A nanobody against an allophanate hydrolase C-terminal domain-containing protein

A tyrosine on a short helix marks this site on the target, an allophanate hydrolase C-terminal domain-containing protein. It offers a flat ring and a hydroxyl group, with a proline-bearing loop and a glutamate nearby. All structures and binding outcomes here are predictions from a model, and none comes from an experiment.

Target sequence: MFQLAVAGAHLTGLPLNYQLTELGAKLVKTVRTAPVYKMYSLGPKPALIRQPEGTPGGSLELELWEMPIEKVGFFLRDGVKEPLGIGDVLLEEGSVVKGFIGEAYAVAAAPDITHHGGWRAYLAASQK

Starting nanobody: EVQLVESGGGLVQAGGSLRLSCVASGITISSDILAWYRQPPGNERDWVATIDDTGGYYADSVKGRFTVSRDNAKNTLYLQMNSLEPEDTATYYCWDHENVIWGQGTLVTVSS

The predicted pose of the binder on its target:
Amino acid sequence: MFQLAVAGAHLTGLPLNYQLTELGAKLVKTVRTAPVYKMYSLGPKPALIRQPEGTPGGSLELELWEMPIEKVGFFLRDGVKEPLGIGDVLLEEGSVVKGFIGEAYAVAAAPDITHHGGWRAYLAASQK
Amino acid sequence: EVQLVESGGGLVQAGGSLRLSCVASGITISSDILAWYRQPPGNERDWVATIDDTGGYYADSVKGRFTVSRDNAKNTLYLQMNSLEPEDTATYYCWDHENVIWGQGTLVTVSS
């Protein structure tokens, strides 16, 4: 089994969650990042950016999923698109998991949404 | 102007059927990931179905009863709803993931 942290459109109840469940992925639990990240809105999805050491960040809500390791290549092909990639994400309890991270160039003009604490909370606050 | 416009809602008896339409203007939706959501009275908006280039995908509560499809020539997304139940009562919204836009919604009321 391969564990993956998701931050945006793949969260439970959001439009791309089926890309996980159709590969046999199962929700493990809700987790949060260590307080060293910023989150930006790219429109349809967030970008999670680890901050330099000593620079303030926030703790962002994620979901931890597990999938059959033989299915990971299909998920990378179909579910991970520029300007996002998969890298190491530090969790608040000190462990490291693979998760969605953003390219630095993509957030230069993007709104900083870190203070909402996660994508789901941001979407809820944006409904008007 | 870019917009999505839903239609086809109305009052229907339990066990009945409706077909919802979502017409896009100002954009071409033929290769987009498109979805239907619904918002029951007094509740949050729930995912119903998604269509991509490989097919349709459904929430468990509607699987087997609802079918999502699209007609690229008409730039239109459809939701065929069969065997409707009172708990299907909601305002139904279409969503274009690529362009990050919602339609304005169409009300479906299912009476017992």

Numbering is sequential along each chain, without an antibody scheme. At the start, the binder's CDR2 meets the target's tyrosine, Y18, through T50, D52 and Y57. The binder's Y37 and W95 lie against target P15, I33 and H97 against target L16, and H97 and V100 against the target loop around P44. Each mutant is compared with the parent sequence, the best design up to that point.

The D52T mutant is less likely to bind, by the model. In the parent sequence, the binder's D52 rests against target Y18 and forms a hydrogen bond with it. Threonine is uncharged and branches close to the backbone, which may fit this spot less well, but the model finds no reliable placement from which to judge.

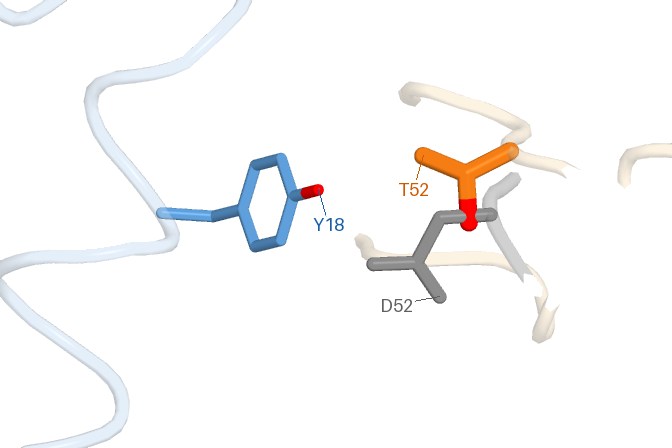
D52T beside target Y18, with the old side chain in gray, the new one in orange and the target's residues in blue. These views use one predicted model apiece and draw its polar contacts as dashes; the text follows the consensus of the predictions, so the two can differ.

With D52Y, predicted binding is greatly reduced. A large ring replaces the short carboxylate that meets target Y18, and the complex becomes uncertain. There may be too little room for it.

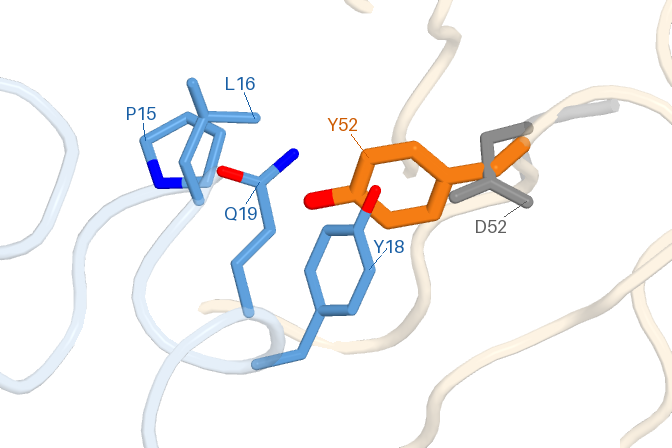
D52Y laid onto the earlier design's pose, with target P15, L16, Y18 and Q19.

Y57H is predicted to improve binding. The binder's Y57 in CDR2 lies against target Y18 and E22, on the same helix. Histidine keeps both contacts and adds a hydrogen bond to E22, probably because its smaller ring carries an NH within reach of the carboxylate. The edit enters the parent sequence.

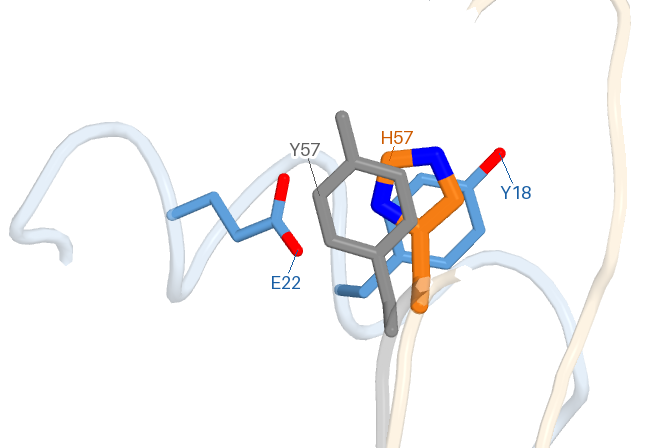
Y57H with target Y18 and E22.

D52F scores far below this new parent sequence. The hydrogen-bonding partner of target Y18 is removed, and no dependable arrangement emerges. Phenylalanine and tyrosine fare alike, which points to aromatic bulk as the shared problem.

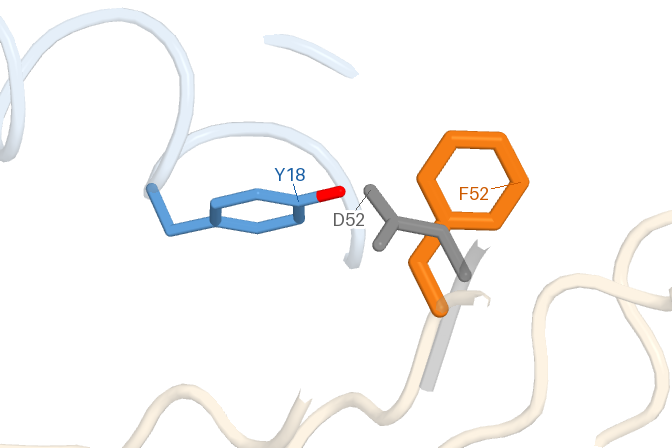
D52F next to target Y18.

H57N is predicted to be strongly deleterious. Asparagine can donate a hydrogen bond, as the binder's histidine does to target E22, yet the model cannot settle on a complex. The ring, which also covers target Y18, seems to matter.

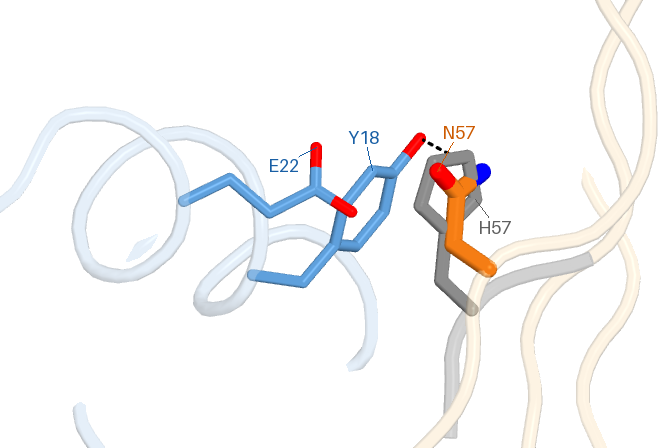
H57N near target Y18 and E22.

The T50I mutant is much less likely to bind, by the model. The binder's T50 in CDR2 hydrogen-bonds to the backbone of target P15 and leans on Y18. Isoleucine touches both residues but cannot make that bond, and the binder's framework Y37 loses contact with P15. Nonpolar contact appears to be a poor substitute for pairing with a backbone polar group.

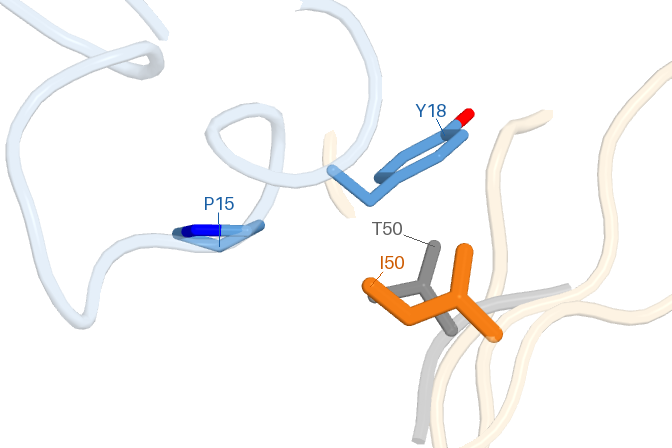
T50I with target P15 and Y18.

T50L is also predicted to impair binding severely. Leucine has no hydroxyl for the backbone of target P15 and is larger than threonine. Either difference could contribute, and the binder's position is too uncertain to separate them.

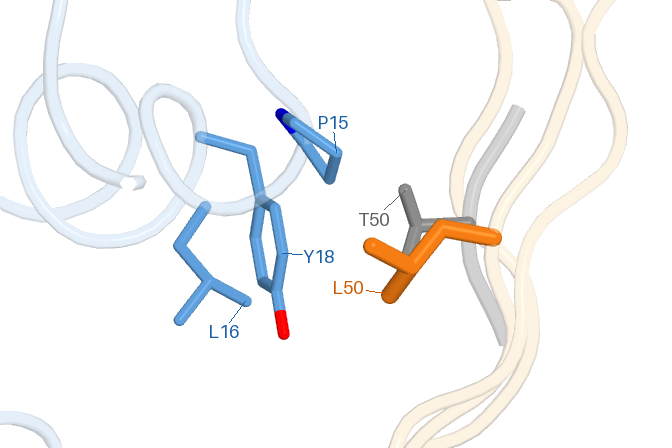
T50L among target P15, L16 and Y18.

For I33S, predicted binding is sharply reduced. The binder's I33 in CDR1 makes a hydrophobic contact with target L16. Serine is small and polar and probably leaves that leucine uncovered, though the model gives no trustworthy structure to confirm this.

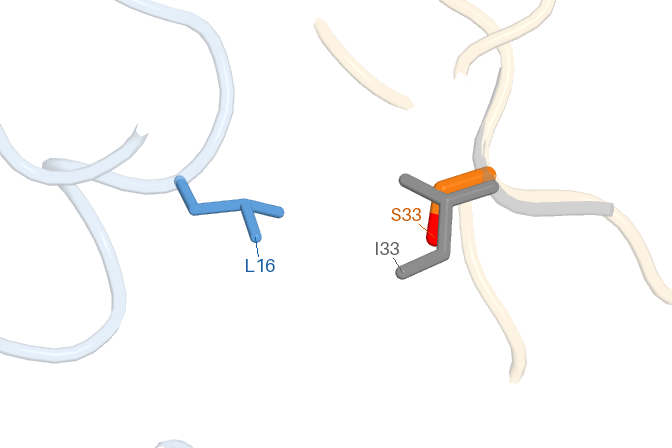
I33S opposite target L16.

W95F is predicted to be neutral. At the base of the binder's CDR3, either ring sits against target P15. Proline pairs well with aromatic faces, and a single ring seems sufficient here. The parent sequence keeps its tryptophan.

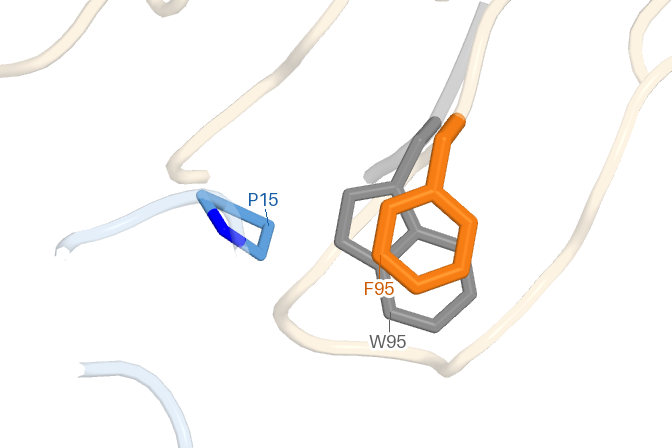
W95F against target P15.

H57K scores far below the parent sequence. A positive charge might seem suited to target E22, but lysine yields no credible complex. Its flexible chain presumably cannot reproduce the way histidine holds a donor in place while covering target Y18.

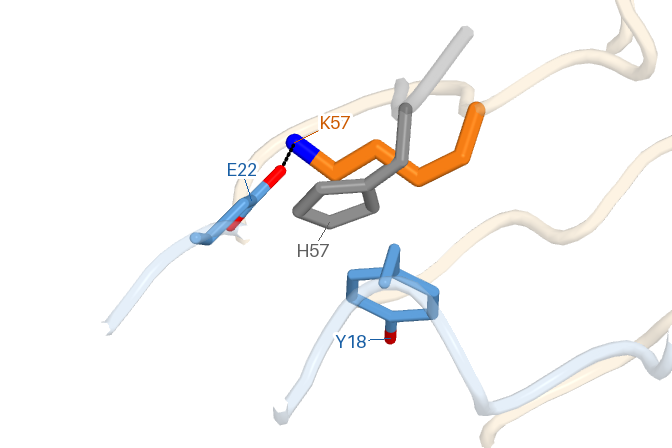
H57K near target Y18 and E22.

H57M is predicted to be highly deleterious. Methionine offers nonpolar surface for target Y18 but has neither a ring nor a donor for E22, and the placement is again unresolved. Taken together, the variants suggest that binder position 57 needs a ring and benefits from a well-placed donor on it.

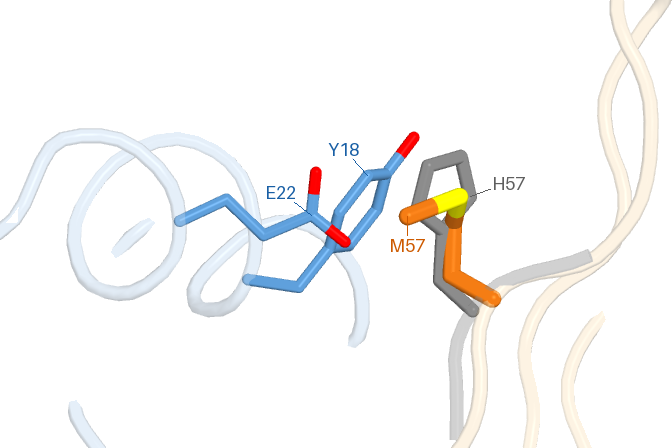
H57M alongside target Y18 and E22.

T50V is predicted to impair binding, though less than the isoleucine and leucine edits. Valine has nearly the shape of threonine, with a methyl in place of the hydroxyl. It retains the contact with target Y18 and loses the bond to the P15 backbone, making this the clearest evidence that the hydroxyl itself contributes.

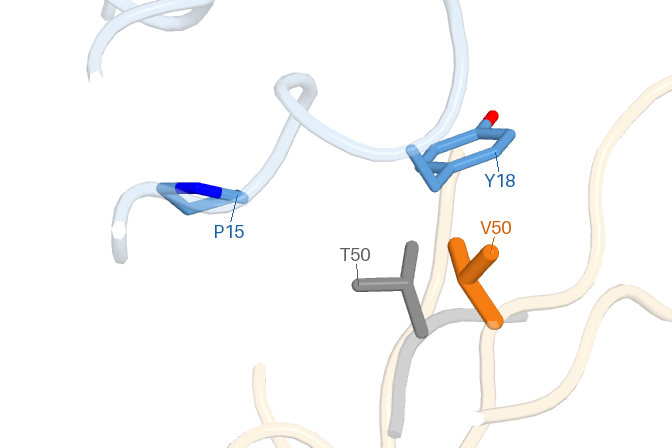
T50V with target P15 and Y18.

The I33F mutant is less likely to bind, by the model. Phenylalanine still meets target L16, so the contacts do not explain the decline. It fares better than serine, consistent with a hydrophobic position where the shape of isoleucine fits best of the three.

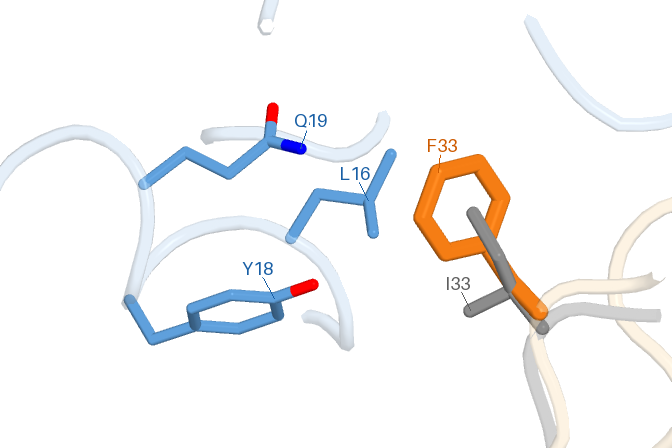
I33F with target L16, Y18 and Q19.

With T50Q, predicted binding is heavily reduced. Glutamine can form hydrogen bonds, but its amide lies farther out than the hydroxyl that meets the backbone of target P15. No reliable complex is found, and the extra length is a plausible cause.

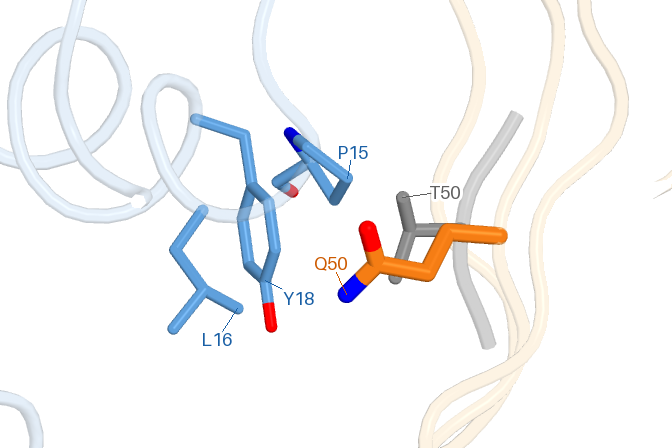
T50Q near target P15, L16 and Y18.

T50N scores far below the parent sequence as well. The shorter amide also leaves the binder without a well-defined position against target P15 and Y18. Binder position 50 appears to need both the compact shape of threonine and its hydroxyl.

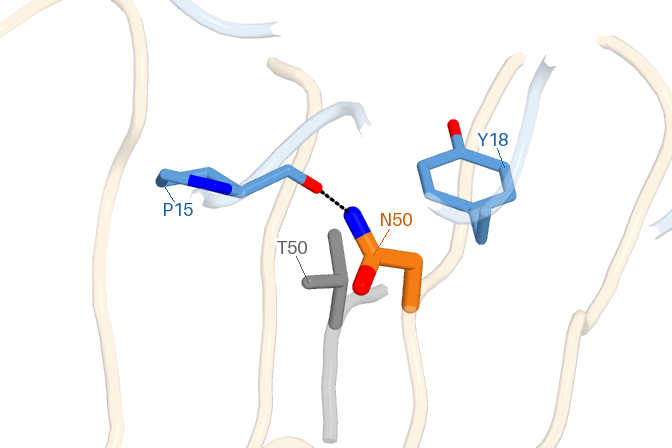
T50N beside target P15 and Y18.

D52P is predicted to be beneficial. Proline gives up the hydrogen bond to target Y18 and only grazes that residue, so the bond is evidently dispensable. Elsewhere, the binder's H97 gains a hydrogen bond to the backbone of target P44, while binder Y37 loses contact with target P15 and binder V100 eases away from target G43 and P44. Proline may stiffen CDR2 or let the binder settle differently, but the local contacts do not explain why it helps where threonine does not. The edit joins Y57H in the parent sequence.

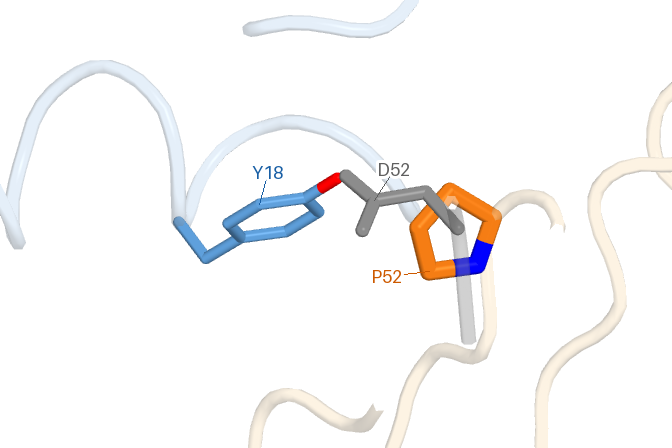
D52P next to target Y18.

For V100L, predicted binding is greatly improved. The binder's V100 in CDR3 only brushes target G43, P44 and L123, whereas the longer leucine rests firmly against L123 on a second helix. The binder's H97 also gains contacts with target A9 and P15, and binder W95 takes over from W102 in lying against target Q127. The added reach probably closes a hydrophobic gap and helps seat the whole loop. This edit is kept.

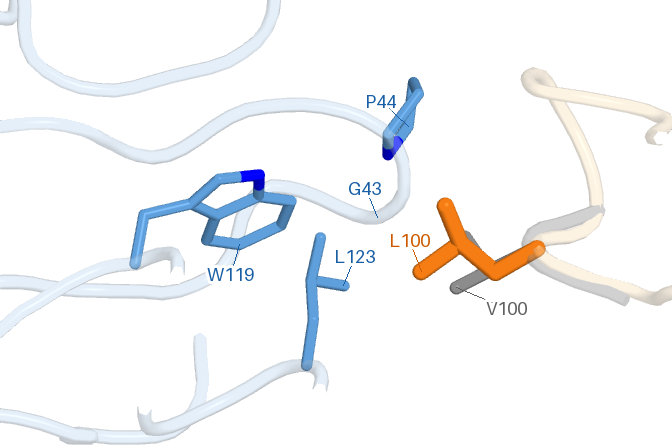
V100L with target G43, P44, W119 and L123.

The best design is Y57H+D52P+V100L. It scores far above the starting nanobody, and the model is confident of its interface.

Final sequence: EVQLVESGGGLVQAGGSLRLSCVASGITISSDILAWYRQPPGNERDWVATIPDTGGHYADSVKGRFTVSRDNAKNTLYLQMNSLEPEDTATYYCWDHENLIWGQGTLVTVSS

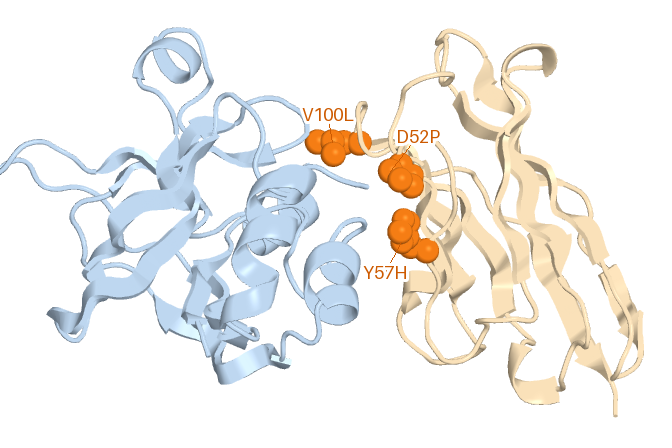
The whole final complex, with the target in pale blue, the binder in pale orange and the side chains that differ from the start as orange spheres.

The predictions favor a binder that surrounds the target's P15 to E22 stretch with closely fitted side chains. Binder position 50 wants threonine, bonded to the P15 backbone and lying against Y18. Position 57 wants a ring, preferably histidine, that covers Y18 and bonds to E22. Position 33 wants an aliphatic group such as isoleucine against L16, and position 52 does best with proline, without needing a bond to Y18.

On the CDR3 side, the predictions favor leucine at binder position 100, long enough to reach target L123. Position 95 accepts tryptophan or phenylalanine in the one background tested. In the final model, binder H97 spans target A9, P15 and P44, with E98 also against P44. The binder's framework adds W47 against target Y18, and hydrogen bonds from Y37 to the target's G13 backbone and from W102 to Q127, though none of these five binder positions is varied. The changes to avoid, by the model, are aromatic rings or threonine at 52, ringless side chains at 57, serine or phenylalanine at 33, and larger or purely nonpolar replacements for the threonine at 50.